Target, a bacterial EndoU nuclease domain-containing protein from Bacillota: MLREKYSHLTPSERSARLQQLAEENAYRRLQELESSIPNAHFLEKHGAQTTLQSQLDRVQYAINPTTKIVETYPNGRLKLPSSATRFMSHRDQLNLIQRSQQILKNTGDIDLAQMPITYKSIIGSGYQRGTLNYGLSYTGQVFFRNNQPITAFPIWGQ

Starting design, a 63-residue minibinder: MDRREIERFREKAQEFAKAIDEEEDDENIAKAVYSIIFNVQTANGGPFDIDDVIRYILSFLFN

This is the structural model for those sequences.
Amino acid sequence: MLREKYSHLTPSERSARLQQLAEENAYRRLQELESSIPNAHFLEKHGAQTTLQSQLDRVQYAINPTTKIVETYPNGRLKLPSSATRFMSHRDQLNLIQRSQQILKNTGDIDLAQMPITYKSIIGSGYQRGTLNYGLSYTGQVFFRNNQPITAFPIWGQ
Amino acid sequence: MDRREIERFREKAQEFAKAIDEEEDDENIAKAVYSIIFNVQTANGGPFDIDDVIRYILSFLFN
């Protein structure tokens, strides 16, 4: 029983241990989900494992936060996003994706499922293109292709 | 949050506490904890701090 397993821990240690386990589980599930979906890059580009420096590099130079490859359009132009953000935790990213998936499943309405979802706590942070201003995010958005999540990111400054 | 929401969460928290206490394997514990987080935030749009939720649930298992 869990109460016996953790009987020697303080309340703070128990909470921290459980949150760490949930975080590791969420990361593994995000990896599996991303690998199962063609053209999905939500963990690769926005995962909590990426650094803030990598997001700054992305918004300035179109450098993929994970692969470190410079991303370009077919004509050679840099794929500069309007902002580059990462989630505060894998749990937050998985929660957002699953909430949007649930809306899509329950309603069949792709536009409703793609609407931003606002949380009461910070879910991410990153940089705006041009200004390079650091900003927090309470709001996430998921986009679908063929009813599968292909991107999921914190919206800079919202 | 009104009193009715608090009372409903308390009952769910006791159910979560019982279910998680039966787990010993880290993978099953992790799944149960994530399920708690998802259920709470999905139902209310994320009104609760996760650390507070987990501590509250654990309070039914430890004195």

The site is largely helical, running from target M1 to R29 and from R91 to Q102, with loop residues Y119 and K120 alongside. Binder helix 1 meets the target's N-terminus, helix 2 spans both stretches, and helix 3 lies along target S12 to Q19. All structures are predicted, and every effect comes from comparing computed interfaces, not from measurement. Substitutions are made in the binder, each mutant being built from and compared with the best design so far.

L58R is predicted to be severely damaging. In helix 3, L58 rests against target R14 and L18, whereas the arginine mutant cannot be placed reliably on the target. A positive charge is probably unwelcome beside another arginine and a leucine.

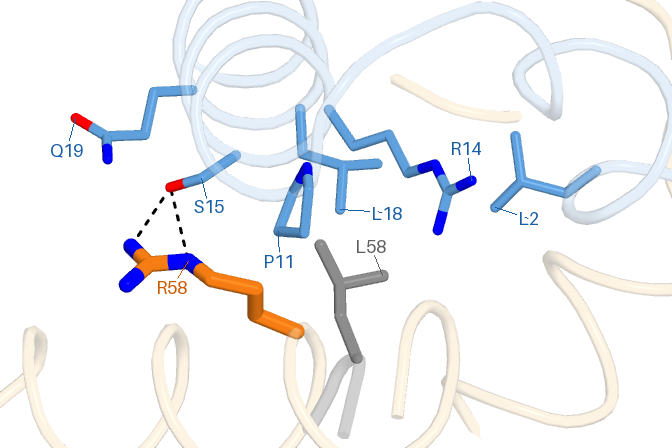
L58R near target R14, S15 and L18, with the old side chain in gray, the new one in orange and target residues in blue. Each close-up shows one of several predicted models, with close polar atoms joined by dashes; only those that persist from model to model count as bonds in the text.

For K31D/I37Y/Q41E, all in helix 2, the prediction is also heavy damage. D31 gains a hydrogen bond to target N25 and a salt bridge with R29, but Y37 only grazes the target, as isoleucine did. E41 loses the hydrogen bonds that Q41 made to target N95 and R99, and binder E27 and D51 lose theirs to target N25 and S15. These losses may outweigh the new charge pair.

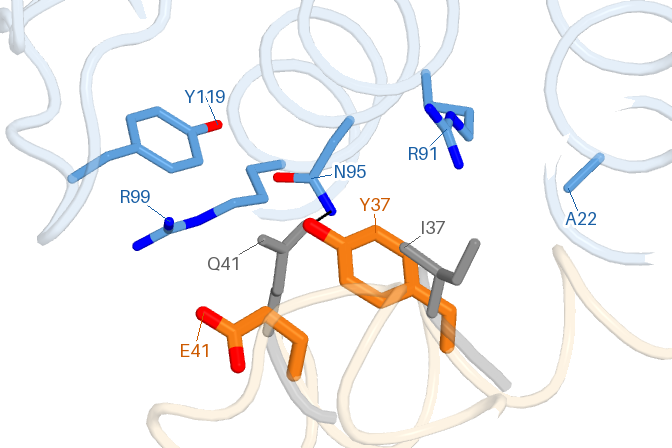
Q41E and I37Y with target A22, R91, N95 and R99.

F62Y is predicted to be advantageous and becomes the best design so far. The ring, near the binder's C-terminus, still lies against target R3, Y6 and R14, and tyrosine adds hydrogen bonds to the backbone of target L2 and R3. The gain plausibly comes from a hydroxyl that finds polar partners without disturbing the ring's packing.

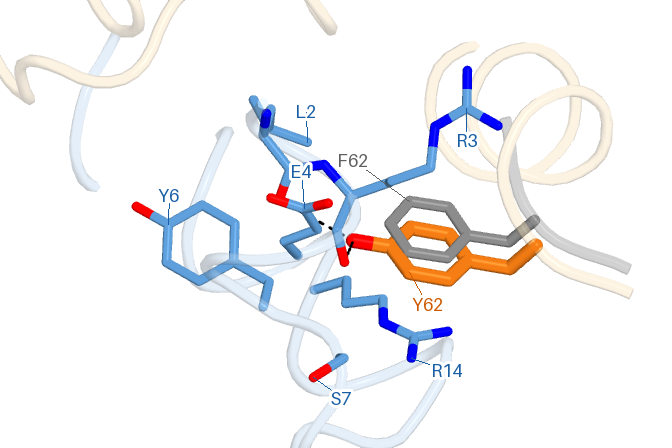
F62Y among target L2, R3, Y6 and R14.

V33L/I37F/Q41E is expected to be damaging. Valine at 33 touches target L18 and A22, but the longer leucine keeps only L18. F37 finds no stable partner, while E41 retains the hydrogen bond to target N95. Binder Y34 loses its packing with target R91 and Q98, and new contacts from binder E5 and P47 apparently do not compensate. The larger side chains may seat helix 2 differently.

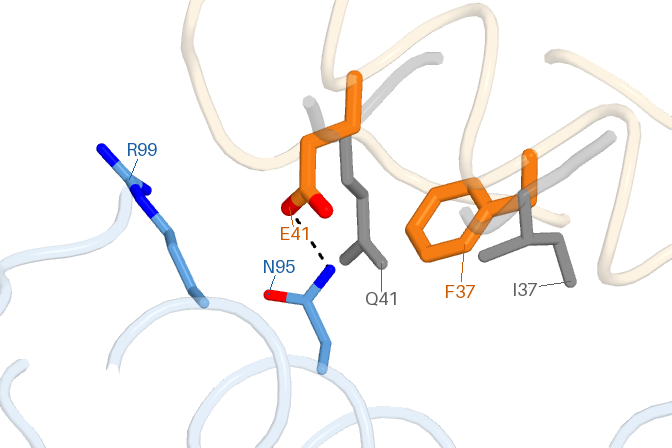
Q41E and I37F near target N95 and R99, with the old binder laid onto the new pose.

Severe damage is predicted for A30L/G45A/D51N, which yields no dependable model of the complex. Beforehand, A30 in helix 2 fits against target L21 and N25, the loop residue G45 skims target K120, and D51 in helix 3 hydrogen-bonds to target S15 and Q19. Leucine could crowd the space that alanine occupies, and asparagine is a weaker acceptor than aspartate, but the effects cannot be separated.

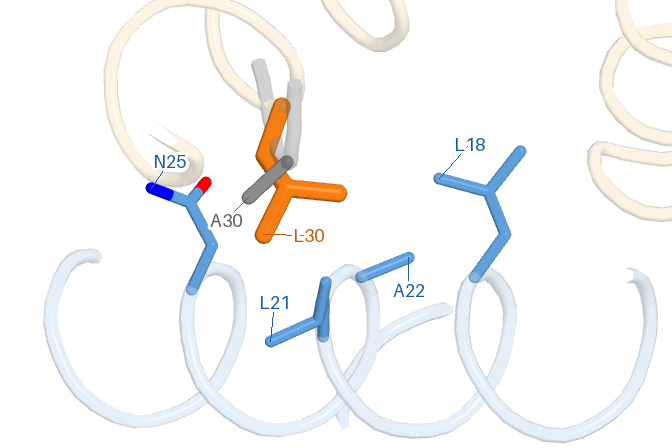
A30L facing target L18, L21, A22 and N25.

Y34N/Q41E/G45S is predicted to be damaging. From helix 2, Y34 reaches target R91, L94 and Q98 and hydrogen-bonds to Q98 and the N95 backbone. The shorter asparagine bonds instead to target A22 and N25. E41 loses its hydrogen bond to target N95, and S45 remains peripheral. A looser hold on the helix carrying target N95 is a likely cost.

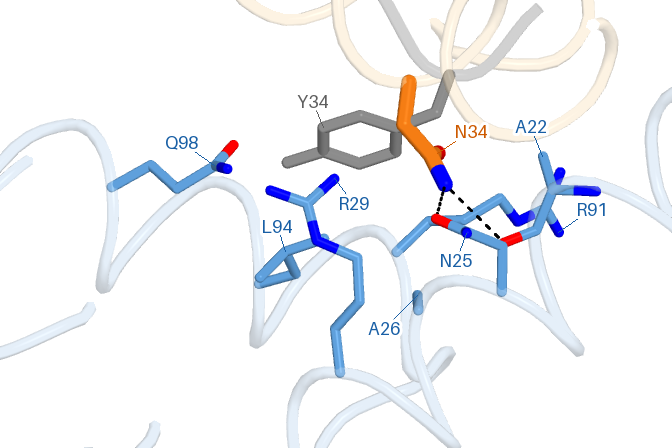
Y34N between target A22 and N25 and target R91, L94 and Q98.

D21A alone is computed to be highly damaging. D21 in helix 1 contacts target M1, hydrogen-bonds to the backbone of L2 and R3, and forms a salt bridge with R3. With alanine, the binder's placement becomes uncertain, suggesting that an acidic side chain here helps to anchor the target's N-terminus.

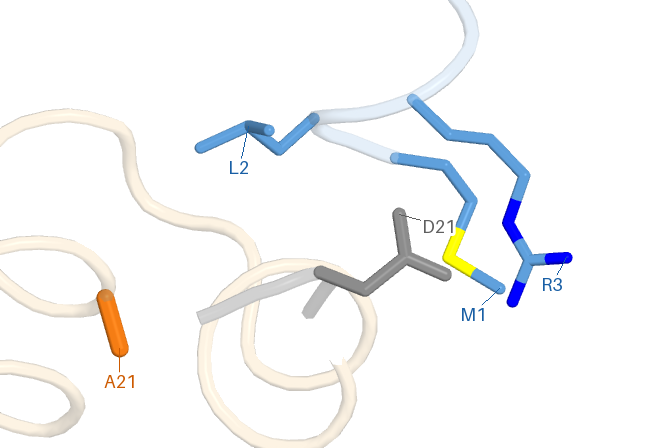
D21A beside target M1, L2 and R3, with the mutant laid onto the earlier design's pose.

D21F/G45N/R55L is likewise predicted to be very damaging, and no reliable complex emerges. Phenylalanine cannot reproduce the polar interactions of D21, and leucine cannot supply the hydrogen bond from R55 in helix 3 to target S12. G45 had little contact to lose. Given the alanine result, removing the aspartate may be explanation enough.

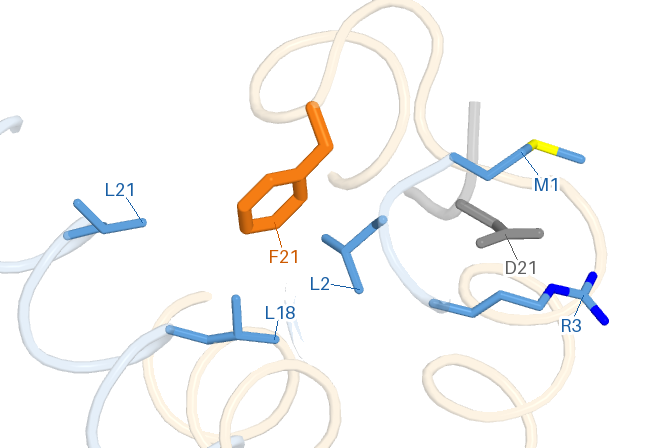
D21F near target M1, L2, R3 and L18, with the mutant laid onto the earlier design's pose.

The prediction for Y34N/R55E/Y62F is damaging. N34 again trades the helix around target Q98 for A22 and N25. E55 gives up target S12 and only brushes S15, and F62 lacks the tyrosine's backbone hydrogen bonds. The repeated pattern at 34 argues for keeping the aromatic ring, although Y34N is never tested alone.

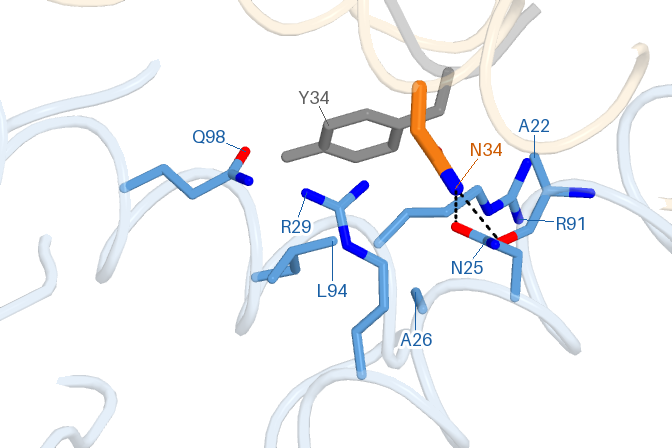
Y34N with target A22, N25, R91, L94 and Q98.

D21E/V33T/Y62F is predicted to be tolerated, with essentially no change, and is not carried forward. T33, similar in shape to valine, keeps both target L18 and A22, and F62 keeps the ring contacts. E21 retains only the backbone-to-backbone hydrogen bond with target L2, while binder E22 picks up target M1. The specific salt bridge with target R3 thus seems dispensable here, though a nearby negative charge may still matter.

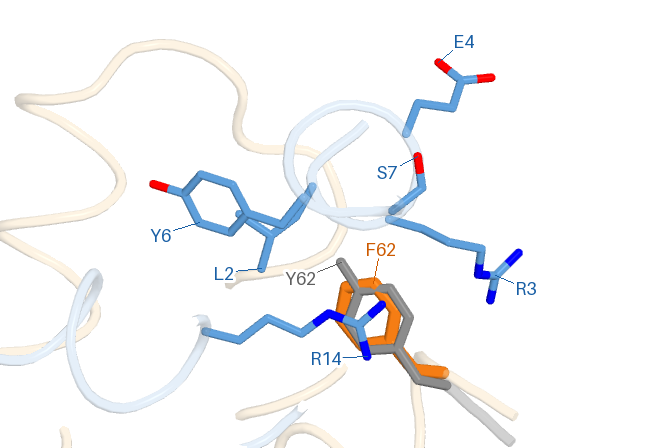
Y62F among target L2, R3, Y6 and R14.

On its own, I37F is predicted to be damaging. Isoleucine is only marginally in reach of target A22 and R91, and phenylalanine makes fuller contact, with target R91 and N95. However, binder I50 loses target Q19 and binder R55 loses target S12. Added bulk on helix 2 may shift the binder at the expense of helix 3.

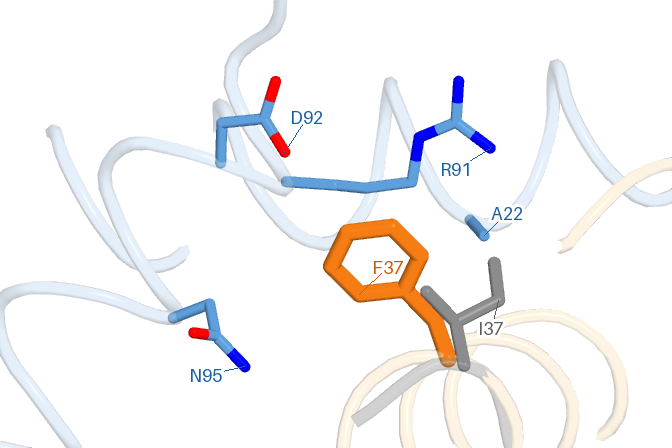
I37F near target A22, R91, D92 and N95.

E22R/D26M/F38Y is expected to be severely damaging and leaves the binder without a well-defined position. E22 in helix 1 has no lasting contact, but D26 in helix 2 forms a salt bridge with target K5 and touches L21, while F38 lies against target N95, Q98 and R99. Making the binder less negative near the target's basic N-terminal segment could be responsible, as could the added hydroxyl at 38.

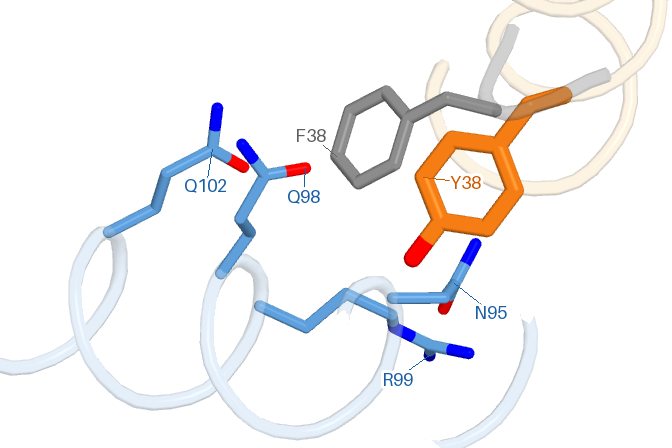
F38Y by target N95, Q98, R99 and Q102, with the mutant laid onto the earlier design's pose.

Heavy damage is also predicted for E27D/A30L/L58V, again with no trustworthy complex. E27 in helix 2 only skirts target R28 in the best design so far. The other substitutions enlarge A30 against target L21 and N25 and shorten L58 against target R14 and L18, so either could spoil a close nonpolar fit.

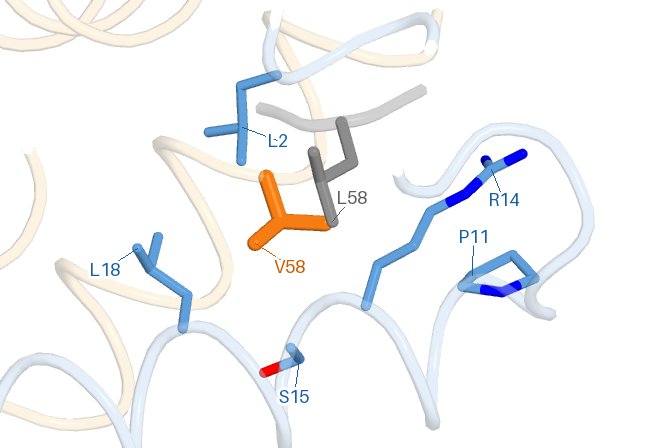
L58V near target R14, S15 and L18.

E23M/N39M/Y62F is predicted to be advantageous and is carried forward as the best design so far. Neither M23, in the loop after helix 1, nor M39, in helix 2, touches the target consistently. The backbone hydrogen bond from position 23 to target L2 disappears, as do those from position 62. Elsewhere, binder Y34, I37 and Q41 gain packing with target A26, R91 and N95, respectively, while binder I29 loses target L2 and K5. Helix 2 may settle more favorably, but the substituted residues' own contacts do not explain the gain, and none can be credited individually.

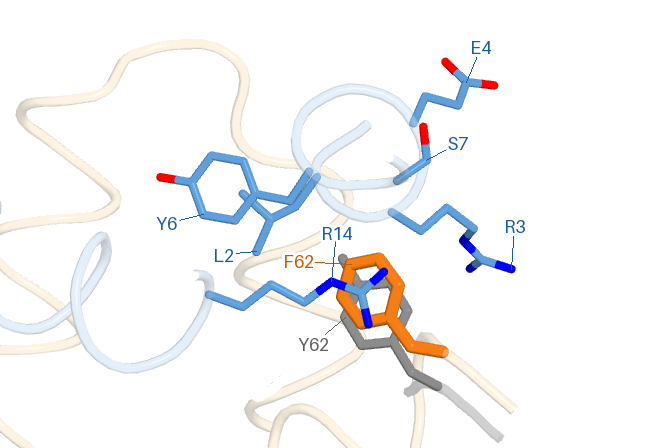
Y62F with target L2, R3, Y6 and R14.

K31S/Q41E/D51P is computed to be strongly damaging. S31, like lysine, hardly reaches target N25. Q41 now hydrogen-bonds to target D92 and N95, whereas E41 loses those bonds and brings its negative charge close to D92. P51 forfeits the hydrogen bonds to target S15 and Q19 and may distort helix 3. Both repulsion and lost polar contacts probably contribute.

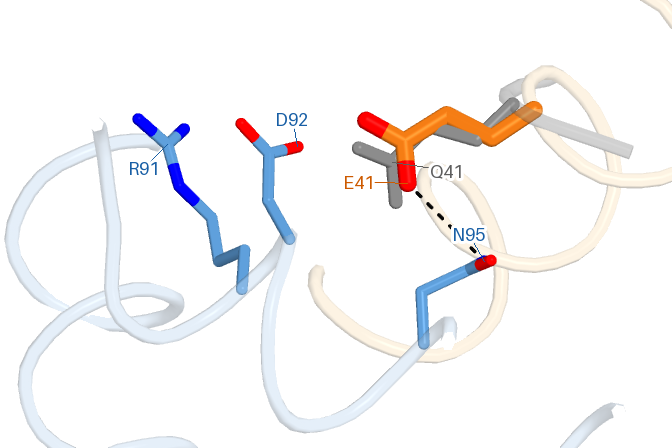
Q41E beside target R91, D92 and N95.

I20R/F38Y/L61E is predicted to be severely damaging, with no reliable placement on the target. I20 in helix 1 contacts target L2, and L61 in helix 3 lies along target R3, so both substitutions put a charge where nonpolar packing had been. F38Y again alters the ring facing target N95, Q98 and R99, but its share of the damage is unknown.

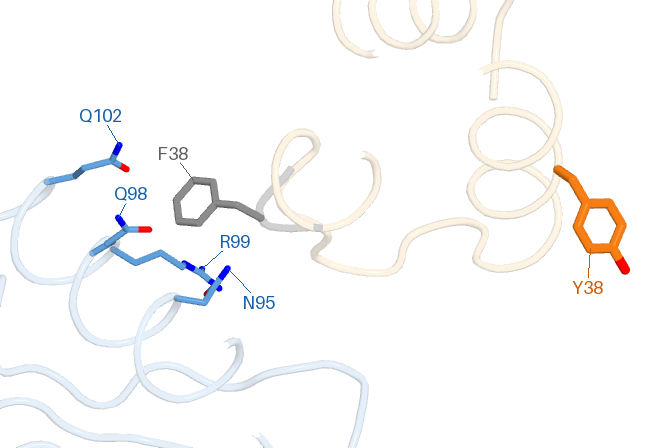
F38Y facing target N95, Q98, R99 and Q102, with the mutant laid onto the earlier design's pose.

The best design overall is predicted to improve on the start and has a confidently modelled interface. It differs by E23M/N39M, with position 62 back to phenylalanine: MDRREIERFREKAQEFAKAIDEMEDDENIAKAVYSIIFMVQTANGGPFDIDDVIRYILSFLFN

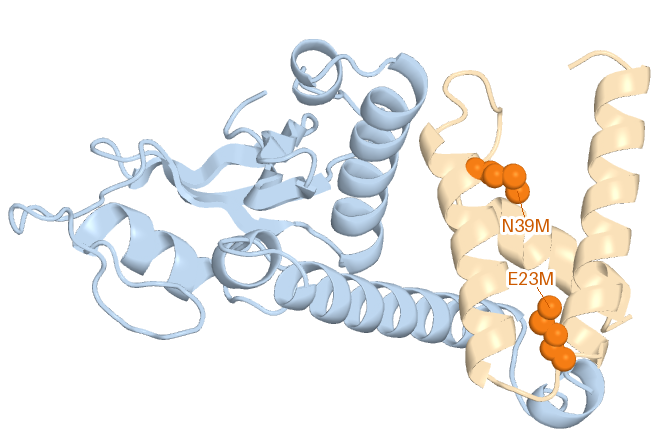
The final complex, with the target in pale blue, the binder in pale orange and the side chains that differ from the start as orange spheres.

For this target, the predictions favor an acidic residue at binder position 21, beside target M1 to R3, and leucine at 58, against target R14 and L18. Position 62 suits an aromatic ring: tyrosine is advantageous in isolation, although the best design has phenylalanine. Methionines at 23 and 39 are favored as part of a combination, without a direct interface role.

Evidence from combined substitutions further favors compact residues at 30 and 33, facing target L18 to N25, and tyrosine at 34, phenylalanine at 38 and neutral glutamine at 41, facing target R91 to R99. It also supports keeping D26 for target K5, D51 for target S15 and Q19, R55 for target S12, and nonpolar residues at 20 and 61. The predictions disfavor losing the acid at 21, a positive charge at 58 and an aromatic ring at 37, and less directly leucine at 30 and glutamate at 41. A new local contact is not enough if the rest of the modelled interface loosens.